# Fitting a nanobody to a Sel1 repeat protein

How do you grip a surface where oily patches sit beside charges and hydrogen-bonding groups? That is the problem posed by this largely helical site on a Sel1 repeat family protein from Gammaproteobacteria. All structures and binding outcomes here are computed, not measured.

Target sequence: MRYSWLILLVLLVGCASRPSERAIINMPVSDVLPLAEEGDSNAMHALCYRYLYGEDGAQKNYETAFKWCEKSALTGQSSSLTLLAEMYYLGQYVKRDYDKAFTYYKKAAGKDHNHAQFMLFVMYNSGQSVEKDIKKAEYWIKRAARNGNPQAQKILRN

Starting nanobody: QVQLQESGGGLVQAGGSLRLSCAASGTTLSINIVGWYRQAPGKEREFVATIFPDGDTYYADSVKGRFTISRDNAKNTVYLQMNSLKPEDTAVYYCAVISGPFNSLYYWGQGTQVTVSS

Structure prediction before any mutation:
Amino acid sequence: MRYSWLILLVLLVGCASRPSERAIINMPVSDVLPLAEEGDSNAMHALCYRYLYGEDGAQKNYETAFKWCEKSALTGQSSSLTLLAEMYYLGQYVKRDYDKAFTYYKKAAGKDHNHAQFMLFVMYNSGQSVEKDIKKAEYWIKRAARNGNPQAQKILRN
Amino acid sequence: QVQLQESGGGLVQAGGSLRLSCAASGTTLSINIVGWYRQAPGKEREFVATIFPDGDTYYADSVKGRFTISRDNAKNTVYLQMNSLKPEDTAVYYCAVISGPFNSLYYWGQGTQVTVSS
Repeated sequence: MRYSWLILLVLLVGCASRPSERAIINMPVSDVLPLAEEGDSNAMHALCYRYLYGEDGAQKNYETAFKWCEKSALTGQSSSLTLLAEMYYLGQYVKRDYDKAFTYYKKAAGKDHNHAQFMLFVMYNSGQSVEKDIKKAEYWIKRAARNGNPQAQKILRN
Repeated sequence: QVQLQESGGGLVQAGGSLRLSCAASGTTLSINIVGWYRQAPGKEREFVATIFPDGDTYYADSVKGRFTISRDNAKNTVYLQMNSLKPEDTAVYYCAVISGPFNSLYYWGQGTQVTVSS
């Protein structure tokens, strides 16, 4: 009898699935926060994004954004790696550091994140963190366009 | 709330044509970057075509010359005309509105199945 109540309680809790990335986009911060605290990388990324840009019920807060961006980036989430790189590239909350920006953009670009690939083009084309290298810049802008990056597509035109 | 609905998918023989539609509510497609993507079974979602607010377009190499992306502003609808279809075009096709800084926000449709038989 006691075990049947435990089985029913576990089944009710165990039937809840993690929400999709699309579902998370529509949640208020109050619903996203518990998911992020439990380690959902898409929820952590959503908080990173919202606090970075002051969107979807969050007031812009670079310190809070950085904390969530770091946590999400540790899971390998490519959009959070890209936003963390952006914070170092622009010096948002952290001192501008092109070497760290390049490191995080390269990780995200290796996962086919098309904005990170576009930023590798920018960095190789201008010699930020790395020596200027037009052949590597051309490589990365072409990959960015193939992966759907609108800025790269506008530049390359086809 | 942005909602996208694809339609026009189906079964077609190789060499045939289909026209996909992406109707939107909660956003105006003519002021947004809109893309078509596809996902075959067991493969990652891949880029197909983009249309820009100014009417410029961009195509994946595998579809260039066979597919045409277009927009009807009065209907708030984006189309993908697919000609000379091949079995390798078989996939679920998704439209997306691309927004936010650095293309960080995608609003996806539900998808429509395209199956090209030999």

Each design edits the current lead, initially the starting nanobody, and edits carry forward only when a design takes over that role. CDR1, CDR2 and CDR3 are the nanobody's binding loops.

## Across the binding loops

What happens on changing the binder's tyrosine 106 to tryptophan?

Result: Predicted binding is weaker. Tyr106 in CDR3 hydrogen-bonds to target Asn114, whereas tryptophan only grazes that area. Binder Pro101 also leaves target Tyr53, and a new bond from binder Tyr37 to the target's Gly148 backbone apparently fails to compensate.

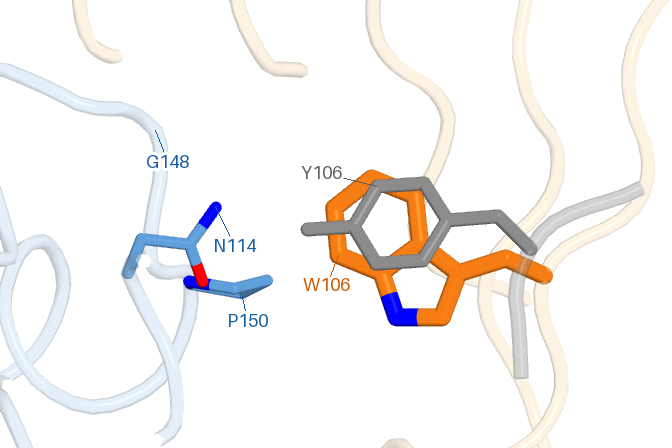
Tyrosine 106 (old, gray) to tryptophan (new, orange), with target Asn114, Gly148 and Pro150 in blue. Here and below, any dashes link polar atoms that lie close in one sampled model; only those that persist from model to model count as bonds in the text.

What about phenylalanine 52 to aspartate, aspartate 56 to tyrosine and proline 101 to leucine?

Result: A large predicted loss, with no reliable placement of the binder. In the current lead's CDR2, Phe52 rests on target Pro150 and Lys154, while Asp56 forms a salt bridge with that lysine. Pro101 meets target Tyr53. Disturbing any of these could be responsible.

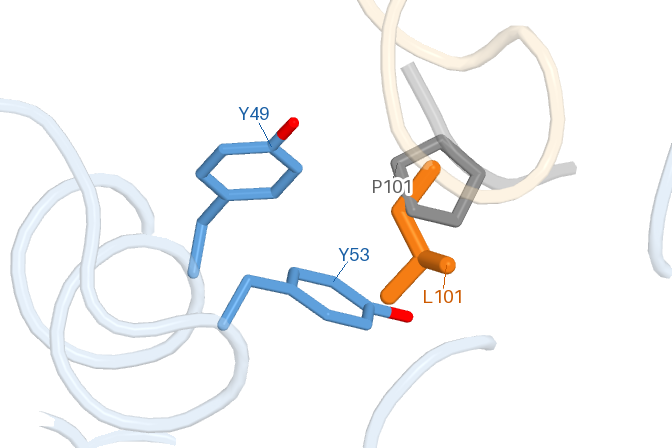
Proline 101 to leucine, with target Tyr49 and Tyr53.

How does isoleucine 33 to leucine fare with threonine 50 to valine?

Result: Predicted affinity is far lower, and the pose is uncertain. Ile33 in CDR1 normally touches target Pro150, and Thr50 in CDR2 hydrogen-bonds to target Gln153. Valine lacks threonine's hydroxyl, a plausible cost, though leucine's different branching may also matter.

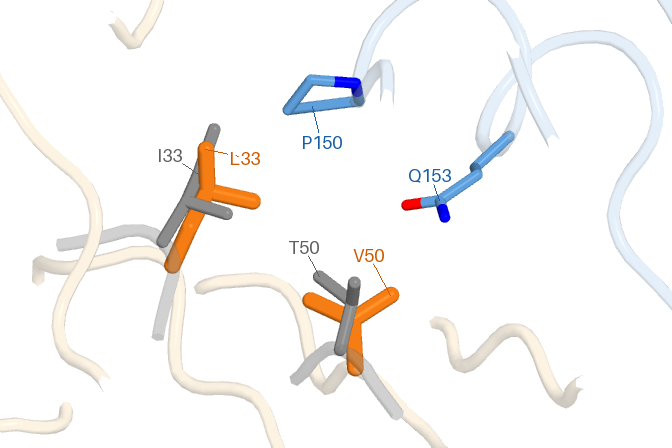
Isoleucine 33 to leucine and threonine 50 to valine, with target Pro150 and Gln153.

What follows from aspartate 54 to leucine plus serine 104 to phenylalanine?

Result: The predicted effect is strongly negative, and no dependable complex emerges. Leucine cannot make the salt bridge from Asp54 in CDR2 to target Lys154. Phenylalanine adds a rigid ring in CDR3, where serine only brushes target Tyr49. Their effects cannot be separated.

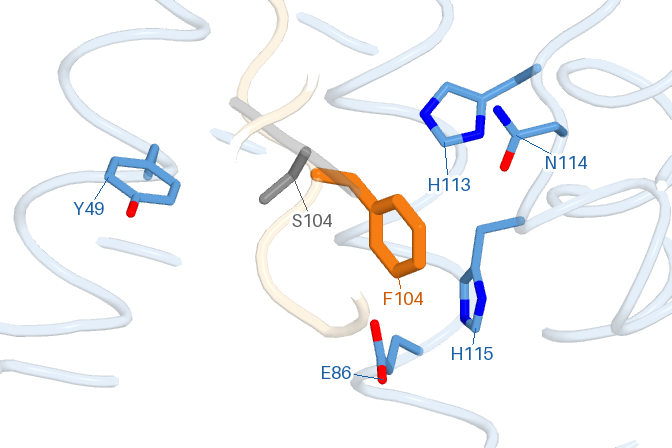
Serine 104 to phenylalanine, with target Tyr49, Glu86 and His115.

## CDR3 and its CDR1 neighbours

What does asparagine 103 to leucine do alone?

Result: Predicted binding is much weaker, with no settled pose. Asn103 in CDR3 lies against target Pro150. Leucine is similar in size but nonpolar, so greasiness alone seems a poor match for this spot.

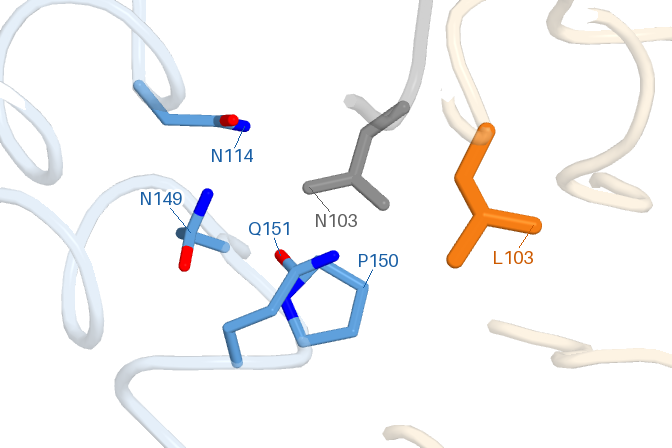
Asparagine 103 to leucine, with target Asn114, Pro150 and Gln151.

And asparagine 103 to tyrosine, together with tyrosine 107 to valine?

Result: A predicted gain, making this the current lead. Tyr103 keeps the contact with target Pro150 and reaches Gln151, perhaps because a ring with a polar tip suits both. Neither residue at CDR3 position 107 touches the target steadily, and binder Tyr106 loses its bond to Asn114. The contacts point toward Tyr103, but the edit is not tested alone.

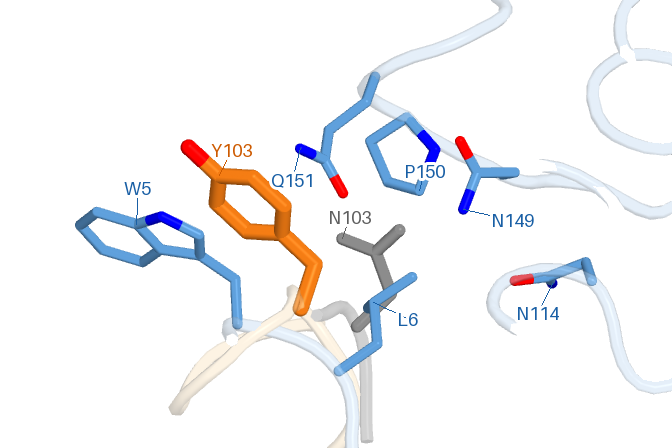
Asparagine 103 to tyrosine, with target Asn114, Pro150 and Gln151.

What comes of isoleucine 33 to phenylalanine, phenylalanine 102 to tyrosine and tyrosine 103 to glycine?

Result: Predicted affinity is much lower, and the binder's position is unresolved. Glycine removes the ring lying on target Pro150 and Gln151, while Phe33 adds bulk by Pro150. Tyr102 adds a hydroxyl where CDR3 meets target Glu86 and His115. Each could contribute.

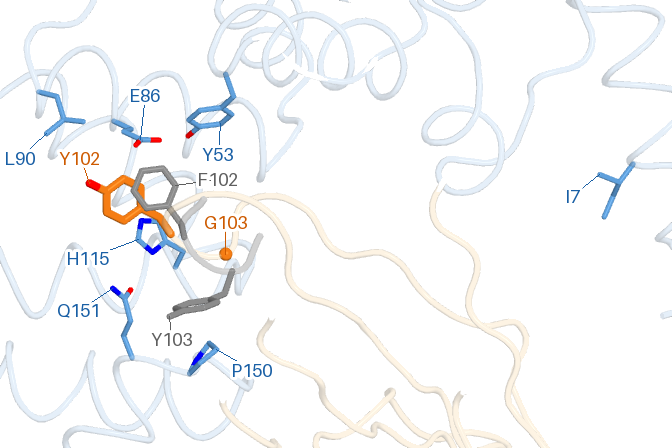
Phenylalanine 102 to tyrosine and tyrosine 103 to glycine, with target Glu86, His115, Pro150 and Gln151.

How about isoleucine 33 to valine, proline 101 to arginine and serine 104 to methionine?

Result: Predicted binding is stronger, and all three edits join the current lead. Val33 still touches target Pro150. Arg101 keeps contact with target Tyr53 and adds a backbone hydrogen bond to Tyr49. Unlike serine, Met104 nestles against target Ser79, Thr82, Leu83 and His115, plausibly helped by its long, flexible chain. Binder Tyr106 also regains its bond to Asn114. Credit belongs to the combination.

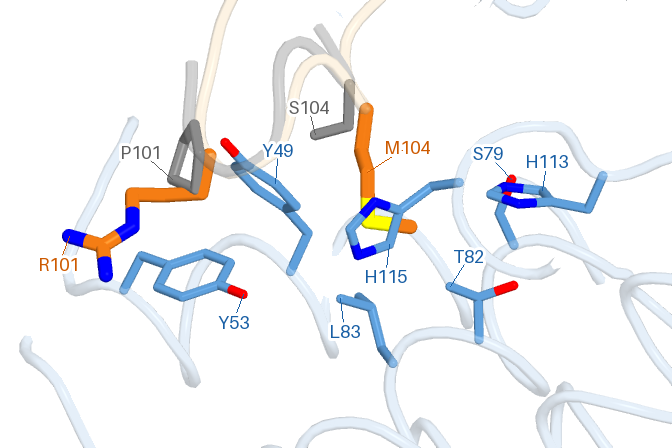
Serine 104 to methionine and proline 101 to arginine, with target Tyr49, Tyr53, Thr82 and Leu83.

What is the effect of isoleucine 31 to asparagine?

Result: Predicted affinity is essentially unchanged, so the current lead stays. Neither side chain at this CDR1 position makes lasting target contact, which probably explains the indifference.

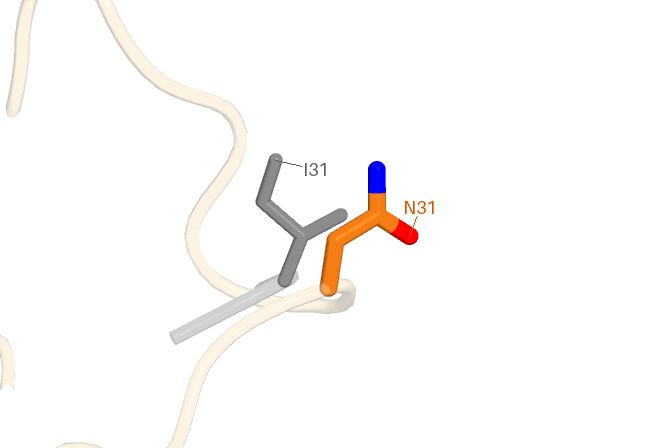
Isoleucine 31 to asparagine, with no target residue near enough to draw.

## CDR2 and the flanks of CDR3

Where do phenylalanine 52 to valine and phenylalanine 102 to tyrosine take the design?

Result: The predicted loss is large, leaving no trustworthy pose. Phe52 spans target Pro150, Gln153 and Lys154, a reach valine probably cannot match. However, Tyr102 again alters the ring facing target Glu86 and His115, so either edit may be at fault.

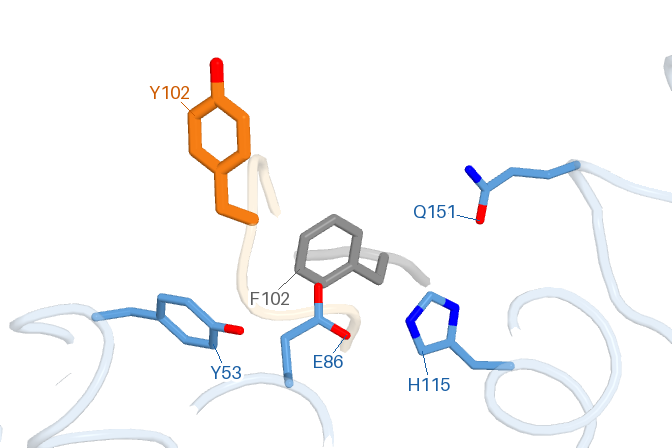
Phenylalanine 102 to tyrosine, with target Tyr53, Glu86 and His115.

What if the edits are threonine 50 to isoleucine and tyrosine 59 to histidine?

Result: Predicted binding is far weaker, and the docking is unclear. Isoleucine, like valine earlier, lacks a hydroxyl for target Gln153. Tyr59 in CDR2 bonds to target Asn158 through its backbone, which histidine could in principle preserve. Suspicion falls on position 50, without proof.

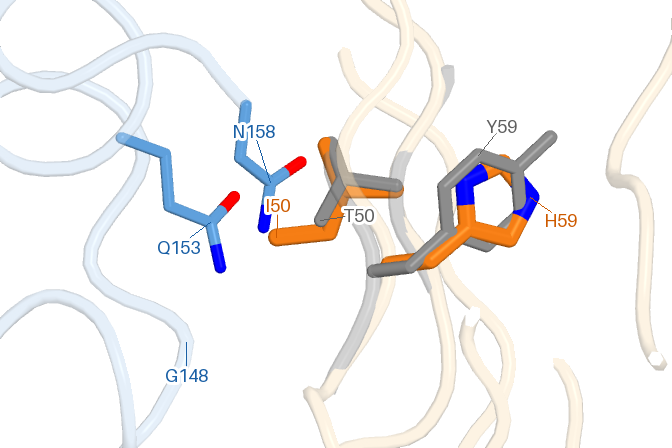
Threonine 50 to isoleucine and tyrosine 59 to histidine, with target Gly148, Gln153 and Asn158.

What happens on reverting valine 107 to tyrosine?

Result: The predicted effect is positive, and this becomes the current lead. Tyrosine rests on target Ile25, which the shorter valine hardly reaches. Salt bridges also appear from binder Asp56 to target Arg157 and from binder Arg101 to target Glu55. This suggests that the earlier gain with Tyr103 comes despite Val107.

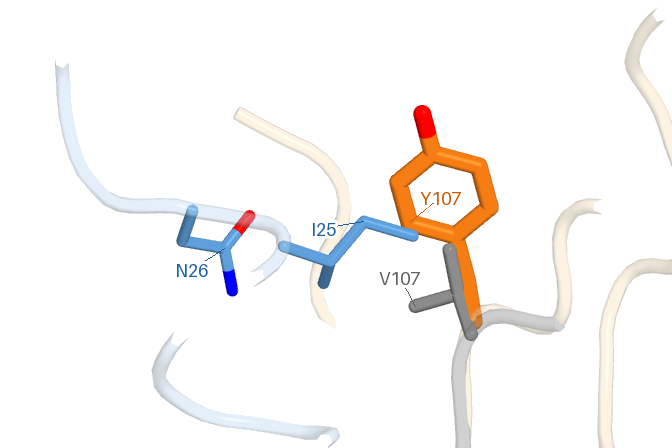
Valine 107 to tyrosine, with target Ile25 and Asn26.

## Around the target's C-terminal helix

How does the binder respond to aspartate 56 to asparagine with tyrosine 103 to methionine?

Result: Predicted affinity is sharply lower. Neutral Asn56 loses the salt bridges to target Lys154 and Arg157, and binder Asp54 lets go of Lys154 too. Met103 keeps target Pro150 but not Gln151. Lost charge and lost coverage may both count.

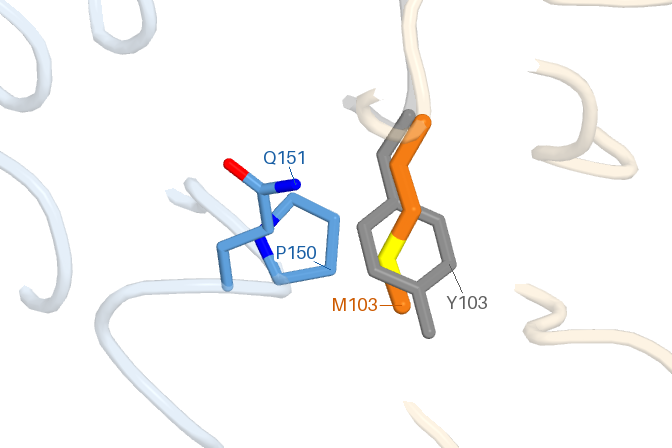
Tyrosine 103 to methionine, with target Pro150 and Gln151.

What does valine 33 to tyrosine bring?

Result: A predicted loss. Tyr33 still touches target Pro150, and binder Ile98 joins it, but binder Phe52 loses that contact. Binder Met104 leaves target Ser79, and framework Lys64 loses its bond to target Asn158. The larger ring may be nudging the interface out of register.

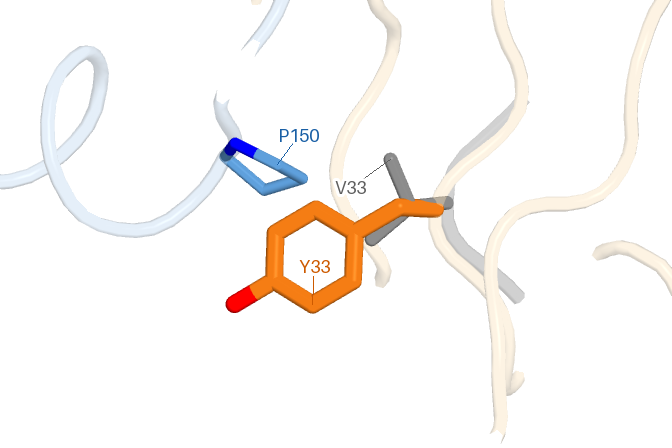
Valine 33 to tyrosine, with target Pro150.

What about aspartate 54 to leucine alongside tyrosine 103 to arginine?

Result: The predicted effect is heavily negative, with no convincing bound arrangement. Leucine removes an acid paired with target Lys154, and arginine replaces the ring on target Pro150 and Gln151. Both make the binder more positive near a basic stretch, which may be unfavorable.

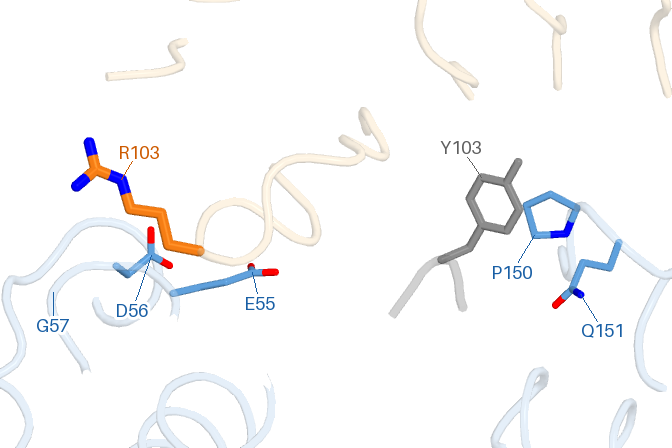
Tyrosine 103 to arginine, with target Glu55, Pro150 and Gln151.

How does tyrosine 58 to asparagine play out?

Result: Predicted binding is much weaker. Tyr58 in CDR2 covers target Ala145, Gln153, Arg157 and Asn158, while asparagine reaches only Gln153. Binder Asp56 loses its bridge to Arg157, and binder Tyr59 and Lys64 lose their bonds to Asn158. The ring seems to brace this polar network.

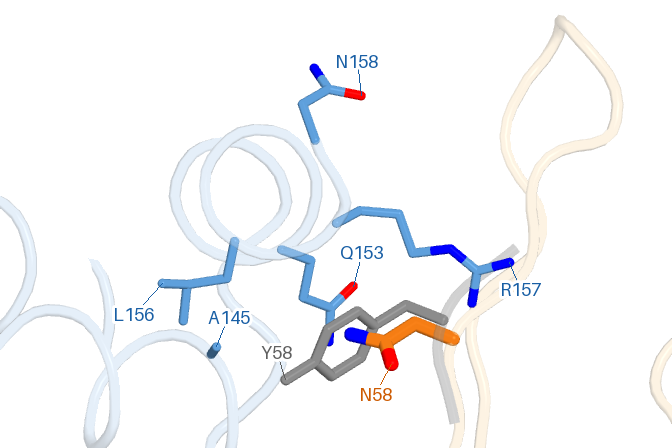
Tyrosine 58 to asparagine, with target Ala145, Gln153, Arg157 and Asn158.

## The whole interface

The best design carries isoleucine 33 to valine, proline 101 to arginine, asparagine 103 to tyrosine and serine 104 to methionine, with Tyr107 restored. Its predicted binding is far stronger than the starting nanobody's, and its interface is modelled with confidence.

Final sequence: QVQLQESGGGLVQAGGSLRLSCAASGTTLSINVVGWYRQAPGKEREFVATIFPDGDTYYADSVKGRFTISRDNAKNTVYLQMNSLKPEDTAVYYCAVISGRFYMLYYWGQGTQVTVSS

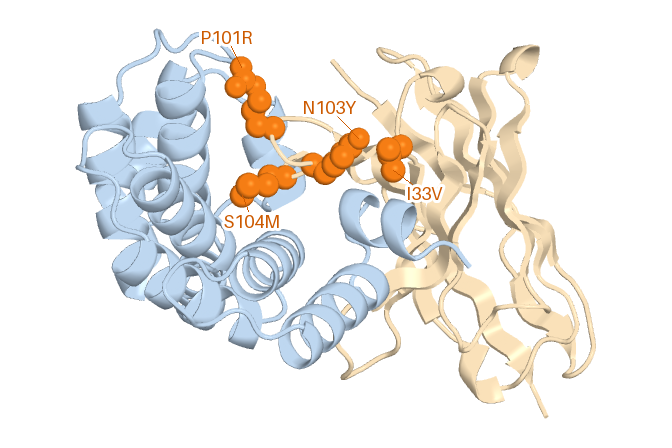
The final complex, with the target pale blue, the binder pale orange and side chains that differ from the start as orange spheres.

In CDR2, the predictions favor acids at 54 and 56 facing target Lys154 and Arg157, aromatic rings at 52 and 58, and a small hydroxyl-bearing residue at 50 for target Gln153. Of these, only position 58 is tested alone.

In CDR3, they favor tyrosines at 103, 106 and 107, meeting target Pro150, Asn114 and Ile25 respectively, with Phe102 retained against Glu86 and His115. Arg101 near target Glu55, flexible Met104 by target Leu83 and compact Val33 in CDR1 are favored as a set.

The predictions argue against a bulky ring at 33, leucine at 103, tryptophan at 106, and combinations that strip CDR2 of its charges, rings or threonine hydroxyl.